# Designing a minibinder against a mobilization protein

The target is a mobilization protein from Pseudomonadota.

Target sequence: MTMSQLTPELEALMKKRAQLDARIQNLKAKESSQQRKDDTRRKILVGSYILDKNQKAGTLEKIIQELDKFLSKPNDRALFDLPPRDEKASSQPETV

Starting binder: SGEDRALDAELDDVITQIIDVLDQLEMKGNTEYTSAAIYLAAKIIVMSKNGRHRESVRAAKAVLRFLQRVLAQ

Predicted complex (target, then binder):
């Protein structure tokens, strides 16, 4: 094997390795993407179950009350017709 | 009925596409509409379970179309 023949062989092997590395990264990205999509679907399904159960049982107001305690971001609160949260008030103890 | 099952399958497909677009938006750093889309998708599933199948598919497609326009920006 001459140096001129060895150089093309090395370049071919490096190209194959780069192709395999790219495929591995693509597979890892696809796995991560699928995990996120599954999480989103779980949220949708759990949400639909809770909404269905409470709409039929008449407890939707109770869930909104719990969300009022849980949600802090103004845009999130607005989705449920909740007033913006006062950060000073949220640090105060409950009163009678 | 067979029409109801076909509409439910169509709804599932549209919700899958919504999930796909939400993930693509997240990969581009845009989660601005994610919580609202999840909530709407959940309500749309309830609409379908209450017998409003055609209406649920139309609503899901409207959400999908909006998210696709956001993605294209």
């Amino acid at each position: 094997m001459t140096m001129s023949q060895l150089t093309p062989e090395l370049e071919a092997l490096m190209k194959k390795r780069a192709q395999l590395d790219a495929r591995i990264q693509n597979l890892k990205a696809k796995e991560s993407s699928q995990q996120r999509k599954d999480d989103t679907r779980r949220k949708i399904l759990v949400g639909s179950y809770i909404l269905d159960k409470n709409q039929k049982a008449g407890t939707l107001e109770k869930i909104i009350q719990e969300l009022d305690k849980f949600l802090s971001k103004p845009n999130d609160r607005a989705l449920f017709d909740l007033p913006p949260r006062d950060e000073k008030a949220s640090s105060q103890p409950e009163t009678v | 009925s067979g029409e109801d099952r076909a509409l439910d399958a169509e709804l599932d497909d549209v919700i899958t596409q919504i999930i796909d677009v939400l993930d693509q938006l997240e990969m581009k750093g845009n989660t601005e509409y994610t919580s609202a889309a999840i909530y709407l998708a959940a309500k749309i599933i309830v609409m379908s379970k209450n017998g409003r199948h055609r209406e649920s598919v139309r609503a899901a497609k409207a959400v999908l179309r909006f998210l696709q326009r956001v993605l294209a920006q």

Every structure here, and every gain or loss in binding, comes from a computer prediction rather than a measurement.

## The charged patch and the neighbouring nonpolar surface

For binding, do we keep or toss the binder change D20E?

Result: Either; predicted binding is about the same. On the binder's first helix, D20 forms a salt bridge with target K37, and the longer glutamate preserves it while also resting against that lysine. The template, meaning the best design so far, remains the starting sequence.

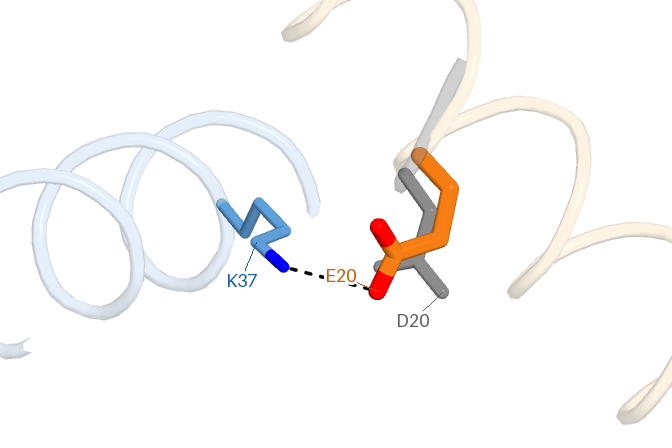
D20E beside target K37, with the old side chain gray, the new one orange and target residues blue. In every panel, a dashed line is a polar contact in that particular model; the text follows the consensus of the predictions, so the two can differ.

How should we expect D23G/S35Y to bind relative to the template?

Result: Far worse, by the prediction. Binder D23 hydrogen-bonds to target S33, pairs with R36 and lies against K37, while S35, on the binder's second helix, grazes target D76 and L79. The mutant cannot be placed reliably and is dropped. Glycine removes the acid and may loosen the helix, but the bulky tyrosine could also be responsible.

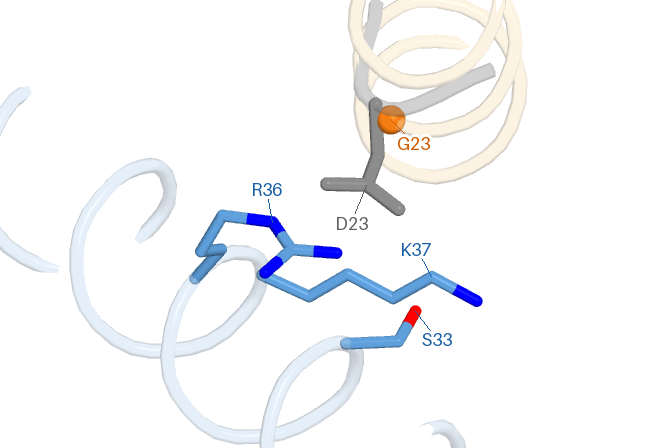
D23G with target S33, R36 and K37.

A basic question: what does S35T/I38M do to affinity?

Result: It raises predicted affinity, and this mutant becomes the template. On the second helix, M38 meets the same target residues as isoleucine did: T40, K43 and I44. Binder T35 still brushes target L79 but no longer D76. Such similar contacts neither explain the gain nor single out one change.

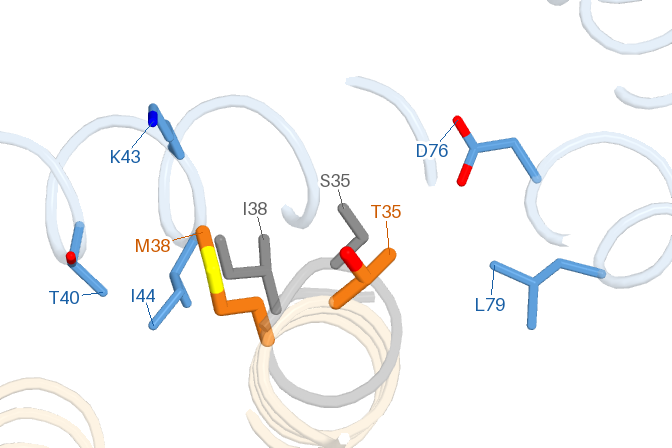
I38M and S35T with target T40, K43, I44, D76 and L79.

## Along the binder's two helices

Could I15R/N50L strengthen the binder's hold?

Result: No, predicted binding falls sharply. Both positions are peripheral, with binder I15 just reaching target R41 and binder N50 skimming target D52 and K56. The mutant finds no convincing placement. Arginine might repel target R41, or leucine might suit its charged neighbours poorly.

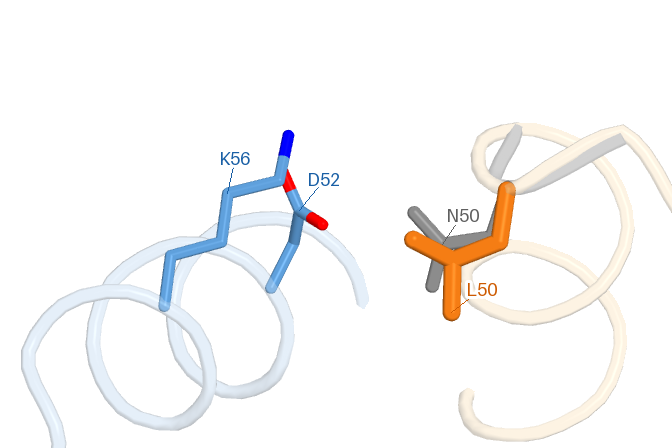
N50L, overlaid on the template's pose, near target D52 and K56.

Does A42R disrupt association with the target?

Result: Yes, severely, in the prediction. Binder A42 sits against target G47 and S48, where small residues let the helices approach closely. Arginine probably cannot fit there, and no dependable bound arrangement emerges.

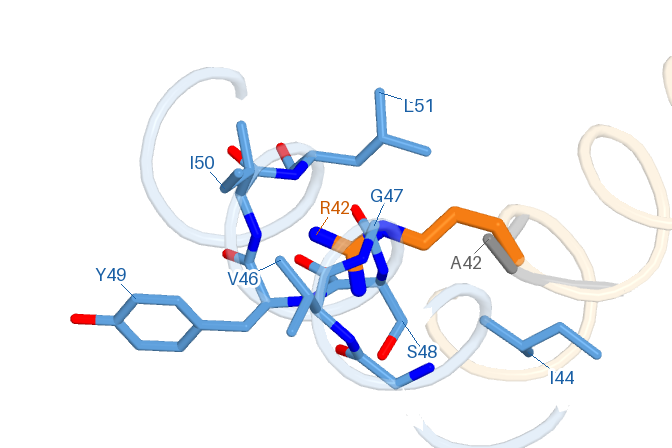
A42R, overlaid on the template's pose, beside the target stretch from I44 to L51.

Do we keep or toss V46K/K49H?

Result: Toss; modelled binding is far worse. In the template, binder V46 rests on target S48 and D52, and binder K49 lightly touches D52. The mutant binds in a different pose, with its K46 near the like-charged target R17 and its H49 against target L10 and M14. A lysine near an aspartate may look attractive, but that pairing does not appear here.

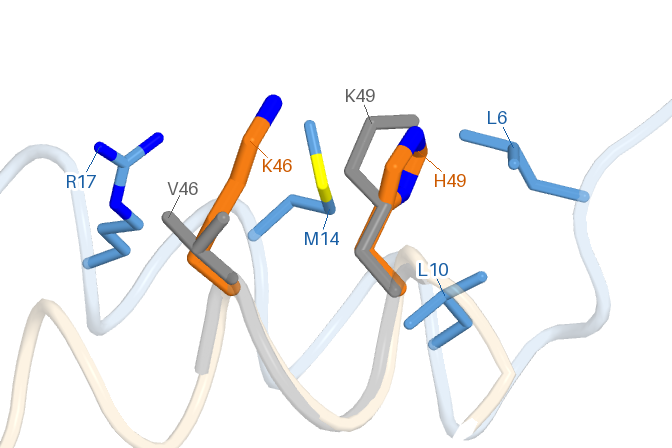
V46K/K49H with target L6, L10, M14 and R17, the template overlaid on the mutant's pose.

What binding outcome should we expect from I19F/T35L?

Result: It is expected to bind more weakly than the template. Binder I19 nestles among target K37, T40, R41 and I44, while binder T35 grazes target L79. The mutant relocates, putting F19 against target K16 and L20, and L35 against target I24. The ring may be too large for the original site, though the two changes are not separated here.

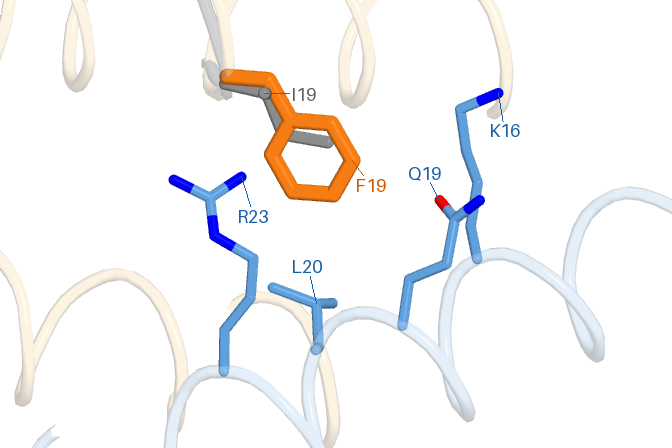
I19F with target K16, Q19, L20 and R23, the template overlaid on the mutant's pose.

What, simply put, does D12A/A41R do to affinity?

Result: It greatly reduces predicted affinity. In the template, binder D12 forms a salt bridge with target R41, and binder A41 lies against target I44. The mutant has no trustworthy pose. Losing the charge pair, pushing arginine against a nonpolar side chain, or both could account for this.

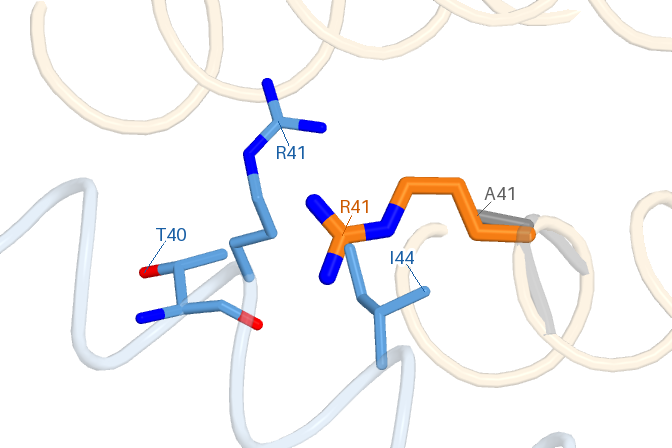
A41R, overlaid on the template's pose, with target T40, R41 and I44.

## The edges of the interface

Could the binder change K43Y boost binding?

Result: No, predicted binding weakens a great deal. Lysine and tyrosine at this second-helix position both make only glancing contact with target L51, so the contacts leave the loss unexplained.

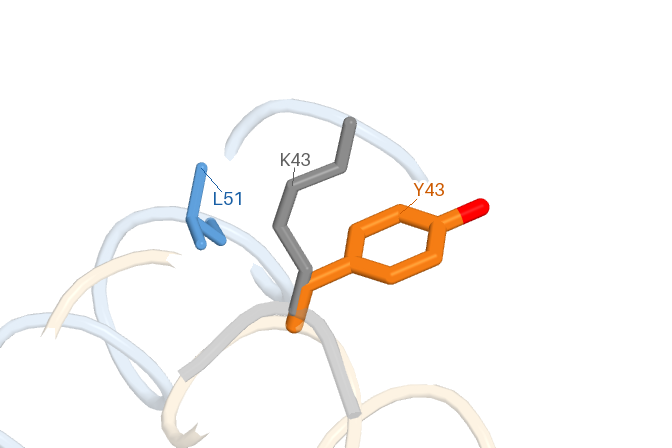
Binder K43Y beside target L51.

Does E26A/M27Q disrupt the association?

Result: Yes, the predicted association is much poorer. On the binder's first helix, M27 leans on target R36 and E26 just reaches it. The mutant cannot be positioned with confidence. Methionine may cover the arginine's hydrocarbon stem while glutamate offers a nearby opposite charge, and either loss could matter.

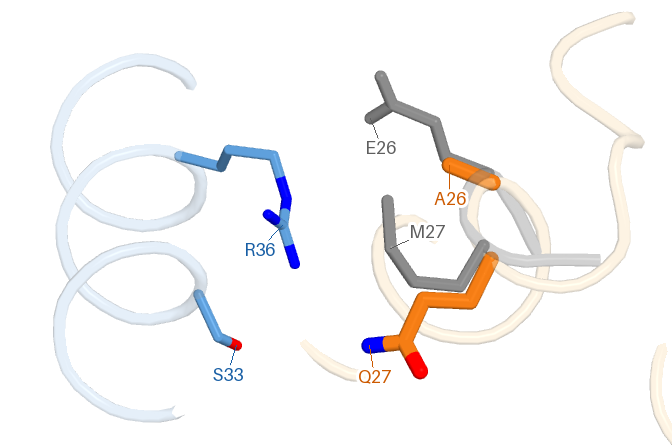
E26A/M27Q, overlaid on the template's pose, with target S33 and R36.

Is D23E/T35S one to keep or to toss?

Result: Keep; predicted binding improves, giving a new template that also retains M38. Binder E23 preserves the hydrogen bond to target S33, the salt bridge with R36 and the contact with K37, and adds packing against S33 and R36. Binder position 35 returns to serine, still skimming target L79. Glutamate's extra reach is a plausible cause, but it is not tested alone.

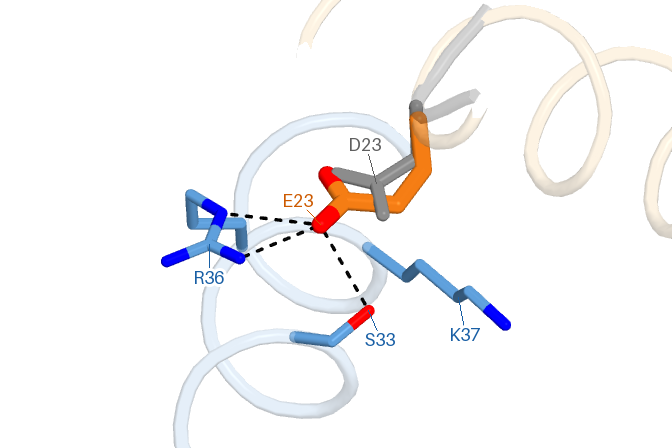
D23E with target S33, R36 and K37.

## The central groove and the patch around target L79

How is A42S expected to compare with the template?

Result: Computed binding is comparable, so alanine stays. Serine keeps the contacts with target G47 and S48 and adds a hydrogen bond to the backbone of target I44. Set beside A42R, this suggests that small size matters more here than an extra polar bond.

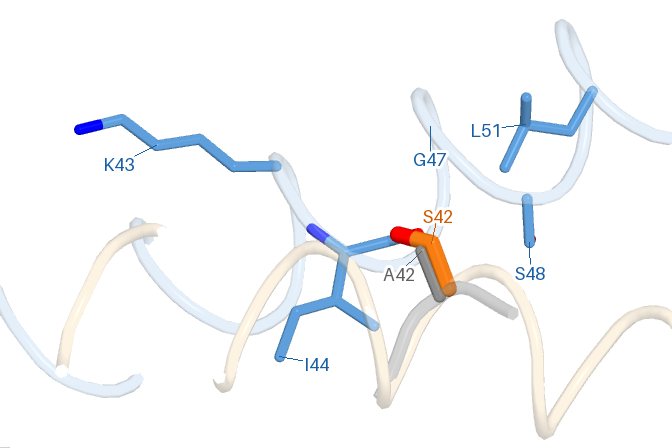
A42S among target K43, I44, G47, S48 and L51.

What does T16W/Y39F do to affinity for the target?

Result: It lowers predicted affinity. Binder T16 hydrogen-bonds to target R41, whereas tryptophan simply lies across K37 and R41. Binder Y39 contacts target L51 and F80, whereas phenylalanine only brushes L51. Either the lost hydrogen bond or the reduced packing could be the cost.

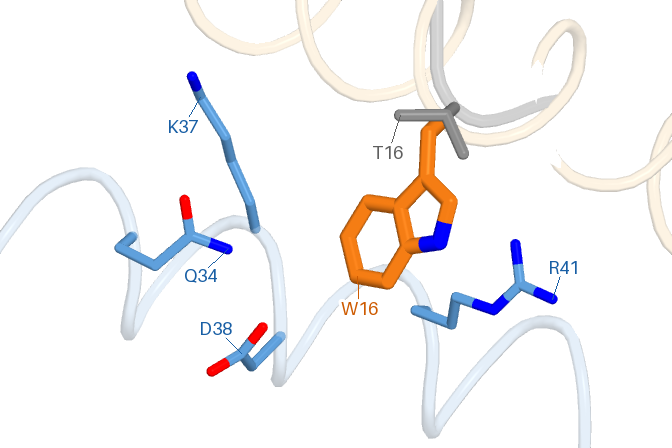
T16W with target Q34, K37, D38 and R41.

Could Y39L tighten the binder's grip?

Result: Yes, it boosts predicted binding, and it joins E23 and M38 in the template. Tyrosine lies against target L51 and F80, while leucine settles against L79 and F80. This lone change earns the credit, perhaps because a branched nonpolar side chain fits that hydrophobic patch better than a ring.

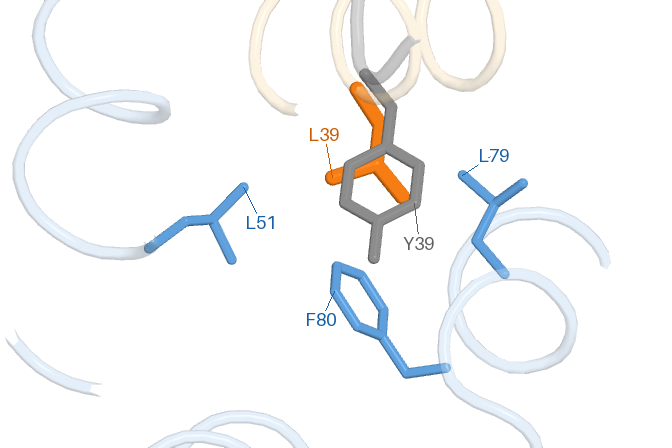
Y39L with target L51, L79 and F80.

Does I19E/V46I disrupt association?

Result: Yes, modelled association weakens. Binder E19 gains a salt bridge with target R41 and still meets T40, but loses isoleucine's contacts with K37 and I44. Binder I46 adds target L51 to valine's contacts. Nearby, binder A42 loses touch with target G47 and gains a backbone hydrogen bond to S48. The new bonds may not repay the lost packing, although neither change can be blamed alone.

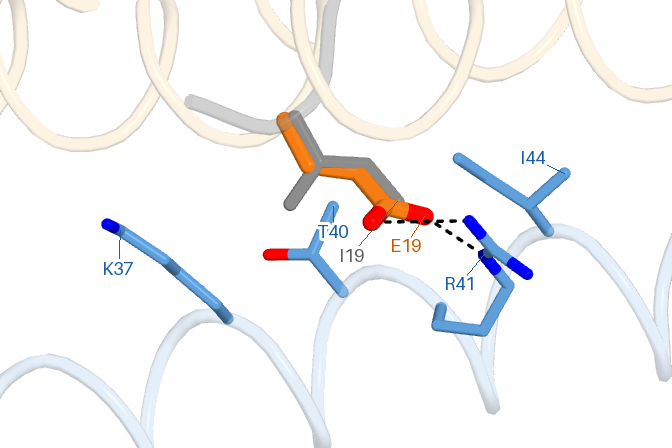
I19E with target K37, T40, R41 and I44.

Should we keep or toss the reversion M38I?

Result: Either; predicted binding holds level, and methionine stays. Both side chains rest against target T40, K43 and I44. In this template the site seems to accept either nonpolar shape, which cautions against crediting methionine for the earlier S35T/I38M gain.

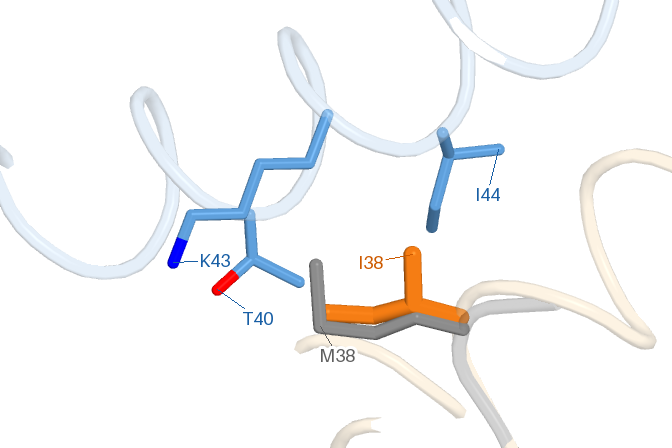
M38I with target T40, K43 and I44.

What should we expect of A36S relative to the template?

Result: Expected binding is similar, so it is not carried forward. Either residue at this second-helix position only skims target L79, which probably leaves the added hydroxyl little to help or hinder.

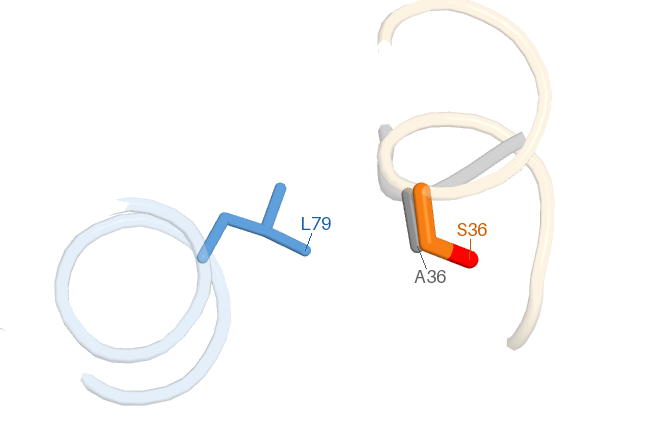
A36S beside target L79.

## Around target K37

Another basic question: what does D20Q do to affinity?

Result: It leaves predicted affinity about where it is, and aspartate stays. The salt bridge with target K37 becomes a hydrogen bond. Since aspartate, glutamate and glutamine fare alike, a polar partner for this lysine appears to serve even without a charge.

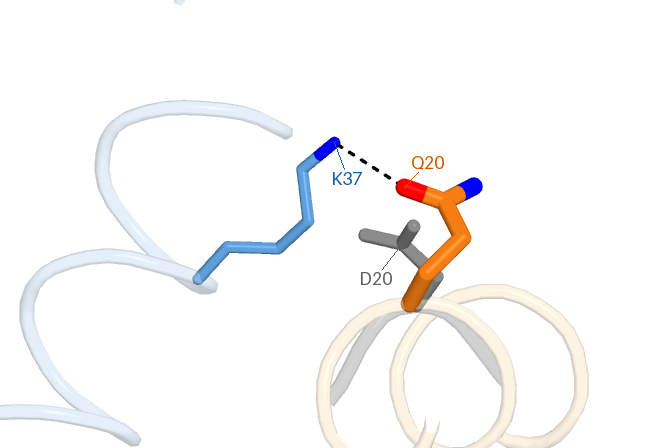
D20Q beside target K37.

Could I19F on its own strengthen binding?

Result: No, predicted binding drops steeply. Isoleucine fits among target K37, T40, R41 and I44, but with phenylalanine the binder has no reliable placement. The rigid ring probably overfills the site, consistent with the earlier loss for I19F/T35L.

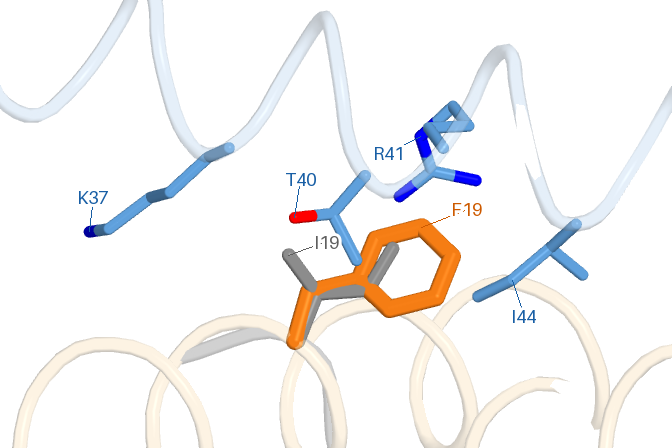
I19F, overlaid on the template's pose, with target K37, T40, R41 and I44.

## The whole interface

The best design overall carries D23E/I38M/Y39L. It is predicted to bind far better than the starting design, and its interface is modelled with confidence.

Final binder: SGEDRALDAELDDVITQIIDVLEQLEMKGNTEYTSAAMLLAAKIIVMSKNGRHRESVRAAKAVLRFLQRVLAQ

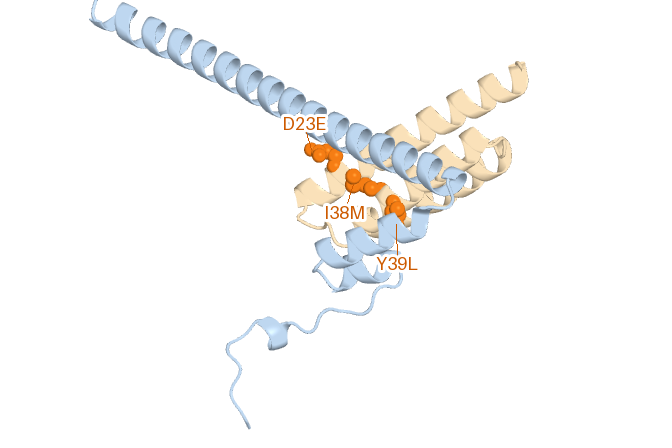
The final complex, with the target pale blue, the binder pale orange and side chains that differ from the start as orange spheres.

So what does this target want? On the binder's first helix, the predictions favor acidic and polar side chains facing the target's positive charges: D12 and T16 for target R41, an acid or amide at position 20 for target K37, and E23 for target S33 and R36. In their midst they favor the branched, nonpolar I19. Support for positions 12, 16 and 23 comes from contacts and paired changes, so it is less direct.

On the second helix, they favor methionine or isoleucine at 38, leucine at 39 against target L79 and F80, and alanine or serine at 42 against target G47 and S48. Binder A41, I45 and V46 complete the surface along target I44, S48 and D52.

The predictions argue most directly against phenylalanine at binder position 19, arginine at 42 and tyrosine at 43. Paired changes also caution against adding charge at 15, 19, 41 or 46, and against stripping away the binder residues around target R36. Overall, they favor a close fit of small and aliphatic side chains, bordered by polar partners for the target's lysine and arginines.